The target is SirA, the sporulation inhibitor of replication protein from Paraliobacillus.

Target sequence: MQRYYMFFLEQDVQMSYFYKSDILCRFFRSFLTQPNREDLQEQFRYITRLIKFDDLFHFIENEIPIQSSTLFNHFHRSEIDSISSPNIEHRWVEVEFDSLQRAYTLFFQWLEQFDSCCFVVEKNGNNYGWLSPMKKQALLS

Starting minibinder: DEIEVLKILRKNVGNKEIIVQIFKITYDGDERPTAFFFIKNDDGSQQFLGMRIPDVTDEIIEEAKQIIEFFN

Here is the predicted structure of the unmutated complex.
């Protein structure tokens, strides 16, 4: 089992850091491991967006071909409990999958339709990156 | 519900390594070949670049080269 952190960034942050994803990964890992650092907390709030979980769960139920009850088993327990509180807002999502390949096949591949600025960090591994890759044409414009 | 790694393609471009991992997922009786693109850095970290469902060959390698050019 691997844990994946899903962060939703401001669009201008994504534009500025798209090619500096190693810097973002190091920042998020520092934020996650140093919860008492107020400077990291302030920077985190500045670069990330709040996501309403009822919007995310509605997207999962209606736009992802995998049955939603199956996908919700991959969410952290506290996130599941938020289903009954539809206006609760979060700055990141935690999910567990056996591998990045499984996570992408079952979930991440559709998240671009929900939000184009999602950045993922693997908790106990070396993988990180943007879920919405730039197309070649967009990179040239 | 299972993942089988079919092939791993590696290419060095400058000081980075492009890795294309090709695997097969069996899901609900459906089999879908899938390719993952990574850039492996010197410190062992791997930045994933995305996923494709390909007729896998030279087309994937050429796309990976173009992506590397944008990072360098």
């Amino acid at each position: 089992m691997q844990r994946y952190y899903m962060f939703f960034l401001e669009q201008d942050v994504q534009m500025s850091y798209f090619y500096k994803s190693d810097i973002l990964c190091r920042f998020f890992r520092s934020f996650l491991t140093q919860p008492n650092r107020e400077d990291l907390q302030e920077q985190f709030r500045y670069i990330t967006r709040l996501i309403k979980f009822d919007d995310l769960f509605h997207f999962i139920e209606n736009e992802i071909p995998i049955q939603s009850s199956t996908l919700f088993n991959h969410f952290h327990r506290s996130e599941i409990d938020s289903i009954s509180s539809p206006n609760i807002e979060h700055r990141w999502v935690e999910v567990e999958f056996d591998s990045l390949q499984r996570a992408y096949t079952l979930f991440f591949q559709w998240l671009e339709q929900f939000d184009s600025c999602c950045f993922v960090v693997e908790k106990n591994g070396n993988n990180y990156g943007w879920l919405s890759p730039m197309k070649k044409q967009a990179l040239l414009s | 519900d299972e993942i089988e790694v079919l092939k791993i393609l590696r290419k060095n471009v400058g000081n980075k390594e492009i890795i294309v991992q090709i695997f097969k997922i069996t899901y609900d009786g459906d089999e879908r070949p899938t390719a993952f693109f990574f850039i492996k850095n010197d410190d062992g970290s791997q930045q994933f670049l995305g996923m494709r469902i390909p007729d896998v060959t030279d087309e994937i390698i050429e796309e990976a080269k173009q992506i590397i050019e944008f990072f360098n």

None of these binders was made or tested, so every structure and every effect on binding is a computed prediction.

The first mutant carried three binder replacements, F23L, Q46N and Q47E. F23 had packed on the target's Q101, Q46 had hydrogen-bonded to the target's N126, N127 and Y128, and Q47 had touched the target's S21 and Y128. Together they were predicted to improve binding, and this mutant became the parent sequence, the best design so far. Those contacts survived, while N46 added packing on the target's N127 and E47 formed a salt bridge with its K135. Either addition may have helped.

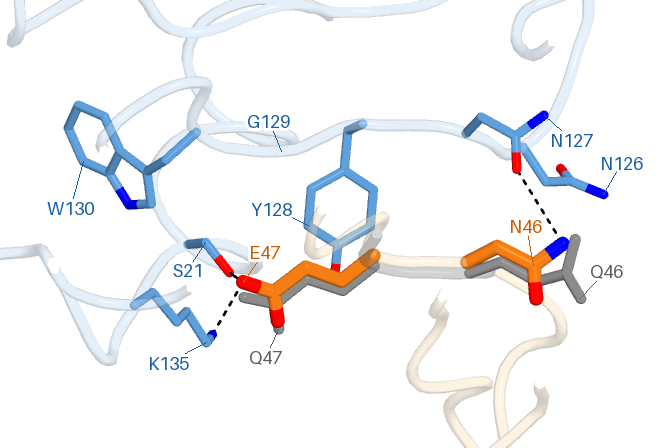
Q46N and Q47E are shown with target residues including S21, N127, Y128 and K135, with old side chains gray, new ones orange and the target blue. Each close-up shows one of several predicted models, with close polar atoms joined by dashes; the text goes by what most predictions agree on, which may be fewer bonds.

Next came F38L, F48Y and M51E. On the target helix, F38 had touched L100, F48 both L100 and Y104, and M51 both Y104 and Q109. The modelled interface deteriorated sharply, and the parent sequence stayed. No reliable placement of the binder emerged. Bringing a hydroxyl and a charge to a largely nonpolar patch may have been costly.

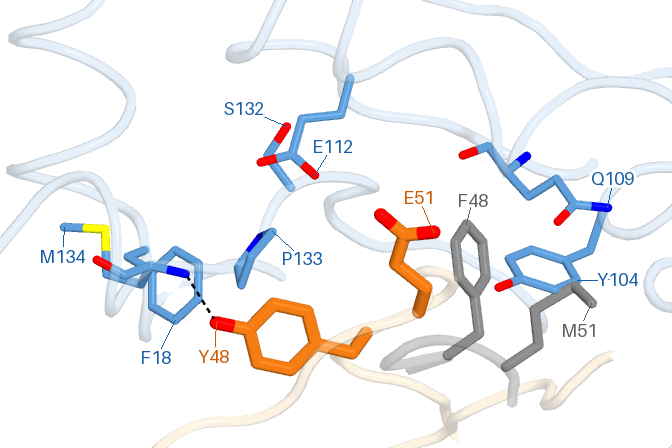
F48Y and M51E are shown with the target's Y104, Q109 and neighboring residues.

Another mutant combined D1I, T34K, F36L and F48I. D1 had a backbone hydrogen bond to the target's R102, and T34 had no lasting contact. F36 lay on the target's Q101 and Y104, and F48 on its L100 and Y104. The set was computed to be favorable, and all four were carried forward. In a shifted pose, I1 reached the target's I66, K34 grazed its Q109, L36 added its L100, and I48 added its N127 and Y128. Aliphatic side chains perhaps fitted this surface more closely, though no single replacement could take the credit.

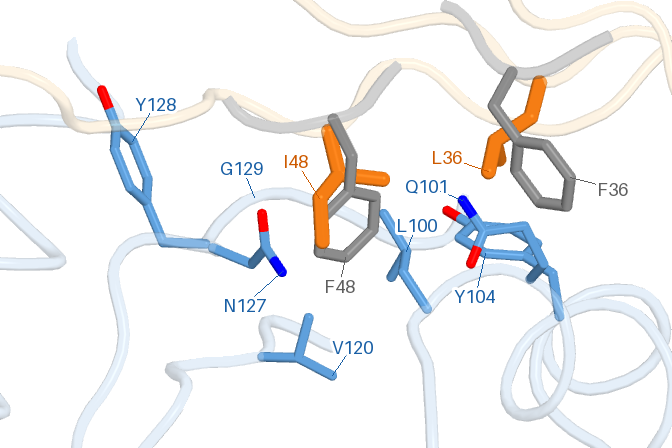
F48I and F36L are shown with target residues including L100, Q101, Y104 and Y128.

Q21D and I25V shortened two side chains on the binder's second strand. Q21 had hydrogen-bonded to the target's Q101, and I25 had rested on its T105. This pair was predicted to impair binding and was dropped. Both contacts persisted, but the binder's Y27 lost its hold on the target's P65 and I66. Shorter side chains may have supported that edge less well.

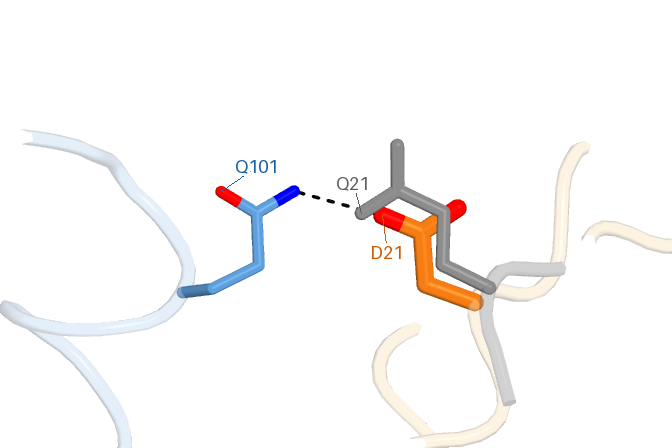
Q21D is shown with the target's Q101.

Then came I1M, M51L, R52I and F70E. I1 had packed on the target's I66, M51 on its Y104 and Q109, and F70 on its Y19, while R52 sat near the like charge of its K136. The combination was computed to be strongly unfavorable and was set aside. The binder moved, M1 traded the target's I66 for T105 and L106, and L51 lost Q109. E70, I67 and F71 of the binder's helix all left the target's Y19, plausibly because glutamate was a poor substitute in that nonpolar cluster.

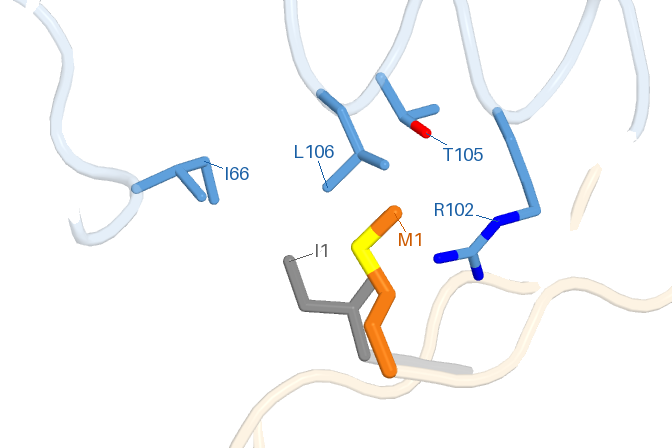
I1M is shown with the target's I66, R102, T105 and L106.

L36M and N41H altered the third strand, where L36 had packed on the target's L100, Q101 and Y104, and N41 had hydrogen-bonded to its Y128. The modelled interface deteriorated, so neither was kept. Both new residues retained those partners, but the pose shifted and the binder's I48 and M51 stopped packing on the target's Y104. The longer methionine may have disturbed the fit around that ring.

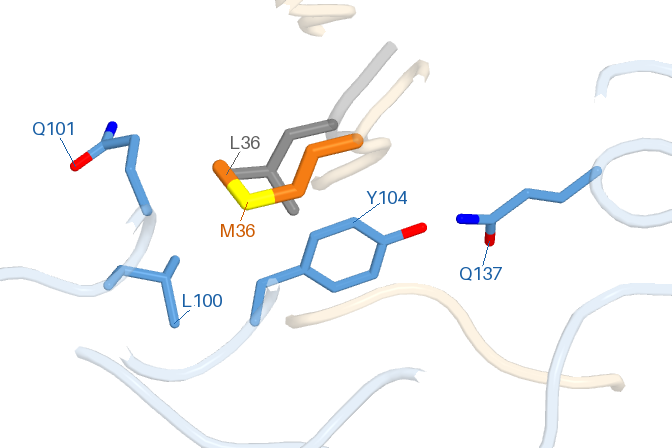
L36M is shown with the target's L100, Q101, Y104 and Q137.

The following mutant paired I48T with E63H. I48 had nestled among the target's L100, Y104, N127 and Y128, and E63 had lain against its K135. Binding was predicted to be severely impaired, leaving the parent sequence in place. The complex could not be modelled with confidence. Threonine is branched like isoleucine but smaller and polar, so it probably suited this hydrophobic site poorly, although losing the acid beside a lysine could also have mattered.

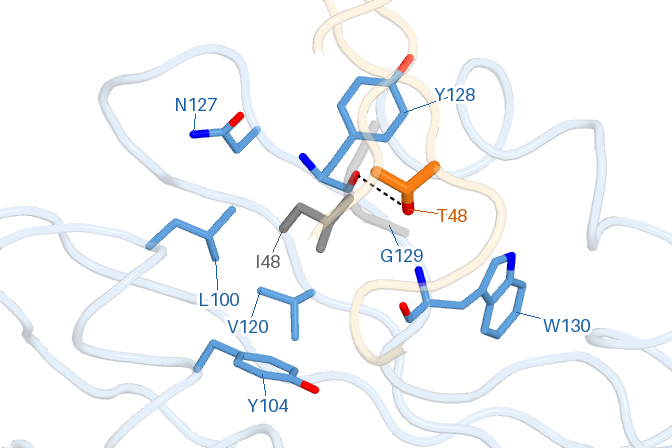
I48T is shown with target residues including L100, Y104, V120 and Y128.

S45T, I48F and R52I all fell on the fourth strand. S45 had touched the target's Y128, I48 had occupied the site by its L100 and Y104, and R52 had been near its K136. Here the modelled interface deteriorated greatly, and the mutant was discarded. F48 reached further, to the target's V120, G129 and L131, but the binder shifted and its I67 and F70 lost the target's Y19. A wider reach at one site may have come at the expense of another.

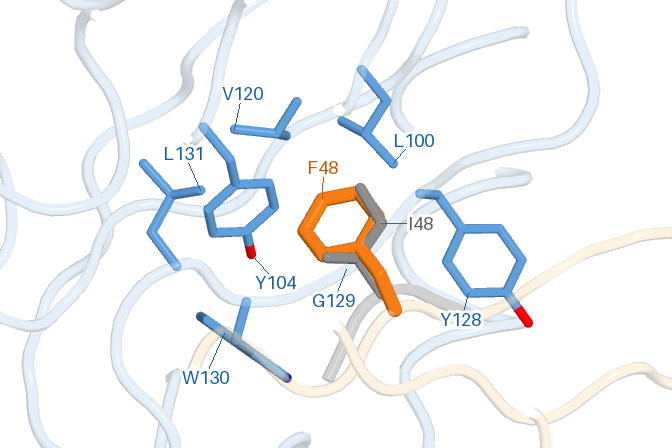
I48F is shown with target residues including L100, Y104, V120 and L131.

G44K, E47Y, I48W and R52D changed the same strand. G44 had made a backbone hydrogen bond to the target's N126, and E47 had hydrogen-bonded to its S21 and packed on its Y128. I48 and R52 sat as before. These replacements were computed to be highly unfavorable and went no further. No trustworthy pose was found. Tryptophan may have been too large for its site, or the changes at 44 and 47 may have upset the pairing with the target's strand.

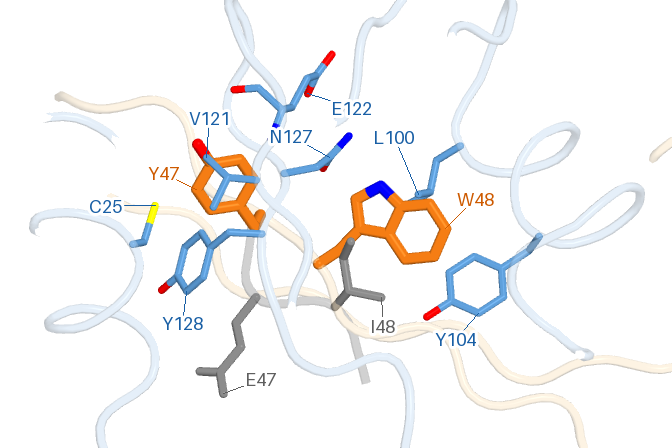
I48W and E47Y, laid onto the parent's pose, are shown with target residues including L100, Y104 and Y128.

With N41M, E47D and F70L, the old contacts were N41 to the target's Y128, E47 to its S21 and Y128, and F70 to its Y19. The trio was predicted to impair binding heavily, and the parent sequence stood. The binder's position was left uncertain. Methionine could not reproduce the amide's hydrogen bonding, and aspartate may have been too short to replace glutamate.

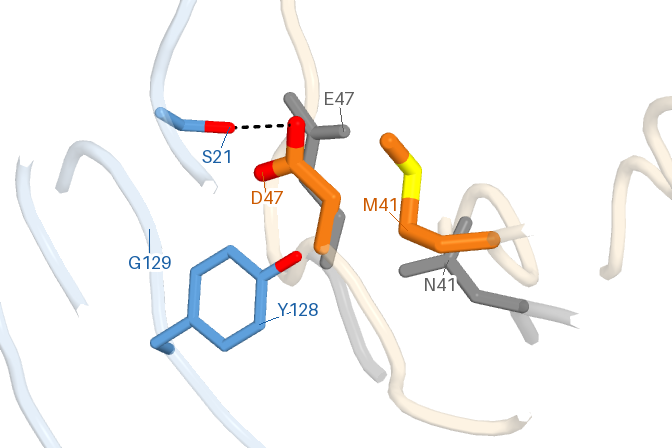
E47D and N41M are shown with the target's S21, Y128 and G129.

Next were K34A, M51L, E63K and F71L. K34 had brushed the target's Q109, M51 had packed on its Y104 and Q109, E63 on its K135, and F71 on its Y19 and K20. This mutant was computed to be unfavorable and was not retained. The pose changed, A34, K63 and L71 made no stable contacts, and L51 again held only the target's Y104. Weaker anchoring of the binder's helix was one likely cause.

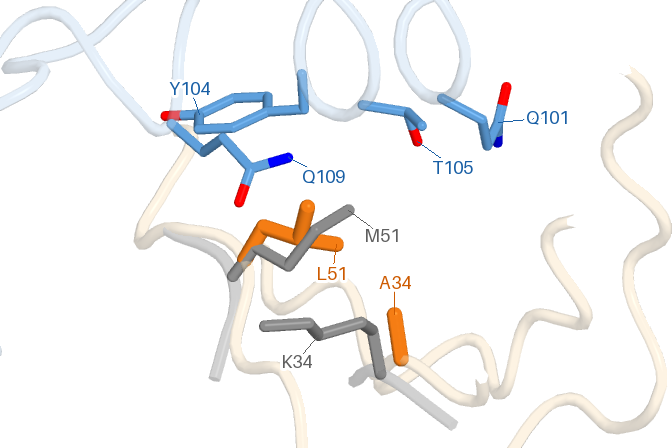
M51L and K34A are shown with the target's Q101, Y104, T105 and Q109.

Q21L and S45Y replaced two polar residues, Q21 having hydrogen-bonded to the target's Q101 and S45 having touched its Y128. The modelled interface deteriorated badly, and both were rejected. There was no dependable structure to inspect. A leucine side chain cannot make that hydrogen bond, and tyrosine may have crowded the paired strands.

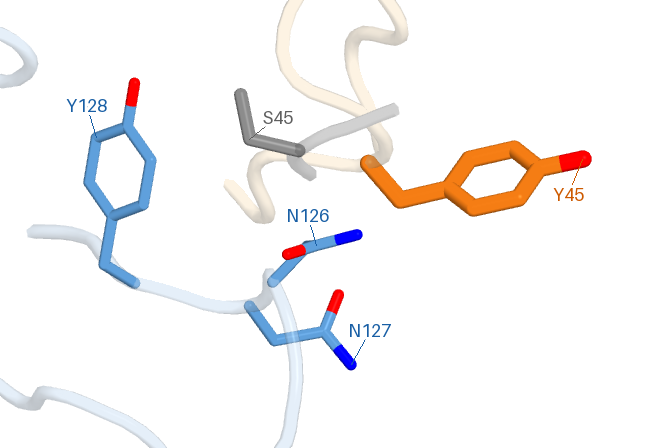
S45Y is shown with the target's N126, N127 and Y128.

F38L and F71Y exchanged two phenylalanines. F38 had only skimmed the target's L100, whereas F71 had packed on its Y19 and K20. Together they were predicted to impair binding greatly, so the parent sequence was unchanged. L38 did pack on the target's L100, but the pose shifted, Y71 found no steady partner, and the binder's I67 and F70 lost the target's Y19. As with leucine here, the helix seemed to lose its grip without F71.

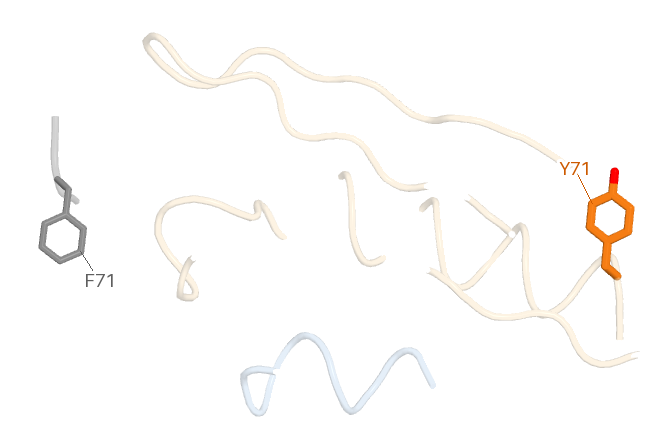
F71Y is shown with the old binder laid onto the new pose and no target residue close enough to draw.

Another pair was K24R and E47I. K24 had no regular contact with the target, while E47 had engaged its S21 and Y128. The result was computed to be very unfavorable, and neither was adopted. The model could not settle on a pose. Isoleucine cannot hydrogen-bond through its side chain, and with the tyrosine and aspartate mutants this suggested a need for a long polar residue at 47.

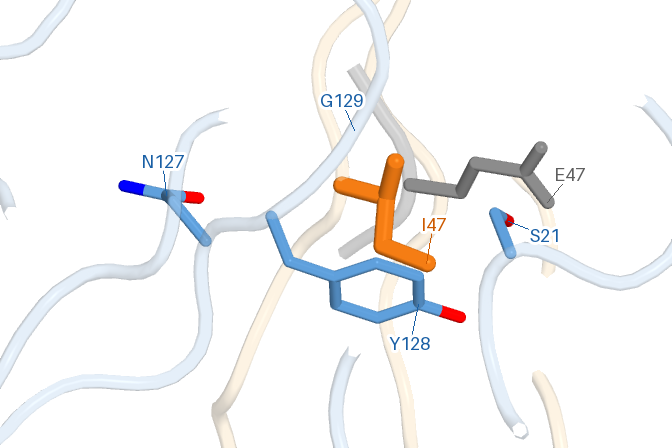
E47I, laid onto the parent's pose, is shown with the target's S21, N127, Y128 and G129.

Then came I48L and R52T. I48 had packed on the target's L100, Y104, N127 and Y128, and R52 had been close to its positively charged K136. The modelled interface improved, and this mutant became the parent sequence. L48 kept those contacts and added the target's V120, T52 made no steady contact, and the binder's K34 hydrogen-bonded to the target's Q109. Leucine perhaps reached deeper without the bulk of a ring. Relief of charge repulsion may have contributed, although other mutants lacking R52 had fared poorly.

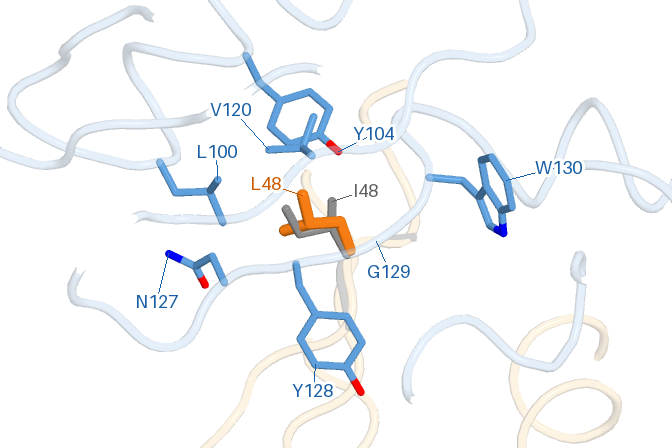
I48L is shown with target residues including L100, Y104, V120 and Y128.

On that background came I3V, L48I and E69G. I3 had touched the target's Q101, R102 and T105, L48 had reached as far as its V120, and E69 had no steady partner. They were predicted to impair binding substantially and were not kept. V3 lost the target's Q101 and I48 lost its V120. As the pose shifted, the binder's L49 and I60 left the target's M134, and F70 left its Y19. Glycine may also have weakened the binder's helix.

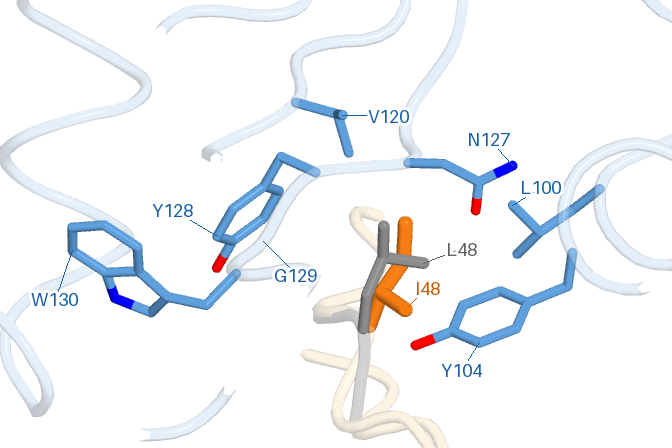
L48I is shown with target residues including L100, Y104, V120 and Y128.

L48I was also tried with D55K. L48 had packed in the site lined by the target's L100, Y104 and V120, and D55 lay in a loop with no stable target contact. The modelled interface deteriorated markedly, and the parent sequence remained. K55 found no partner, I48 again missed the target's V120, and the binder's helix lost contacts with the target's M134 and Y19. The repeated pattern pointed toward leucine at 48, though an effect of the charge reversal could not be excluded.

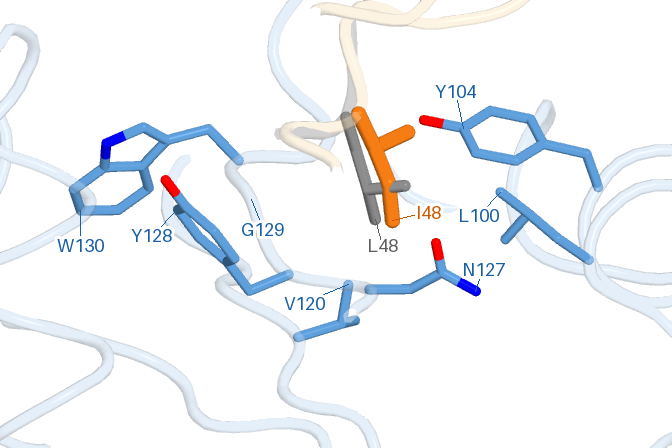
L48I is shown amid the target's L100, Y104, V120, N127 and neighboring residues.

The best design overall was therefore the I48L and R52T mutant. Relative to the start it carried D1I, F23L, T34K, F36L, Q46N, Q47E, F48L and R52T, which together were predicted to improve binding greatly, with a confidently modelled interface.

Final minibinder: IEIEVLKILRKNVGNKEIIVQILKITYDGDERPKALFFIKNDDGSNELLGMTIPDVTDEIIEEAKQIIEFFN

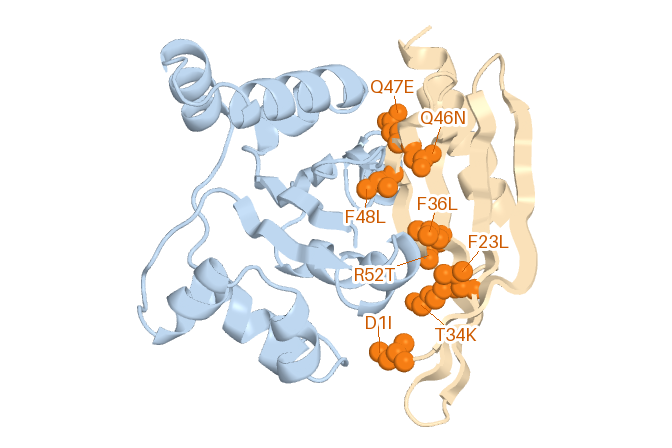
The whole final complex is shown with the target pale blue, the binder pale orange and side chains that differ from the start as orange spheres.

So what did this target want? Replacements always came in groups, so each preference is an inference. The predictions favored a binder strand paired with the target's N126 to Y128 through the backbones of G44, N46 and L48. They favored leucine at 48, reaching the target's L100, Y104 and V120, with a small residue at 45 and polar N41 and E47 bonding to the target's Y128 and S21. Against the target's helix from L100 to Q109, they favored nonpolar I1, I3, L23, I25, L36 and M51, edged by hydrogen bonds from Q21 and K34. On the binder's helix, they favored I67, F70 and F71 around the target's Y19, and I60 against its M134.

The predictions argued against polar or bulky aromatic residues at 48, shorter or more hydrophobic ones at 47, replacing M51, F70 or F71, and perhaps arginine at 52. Above all, they favored designs that held the target's strand, its helix and its Y19 at the same time.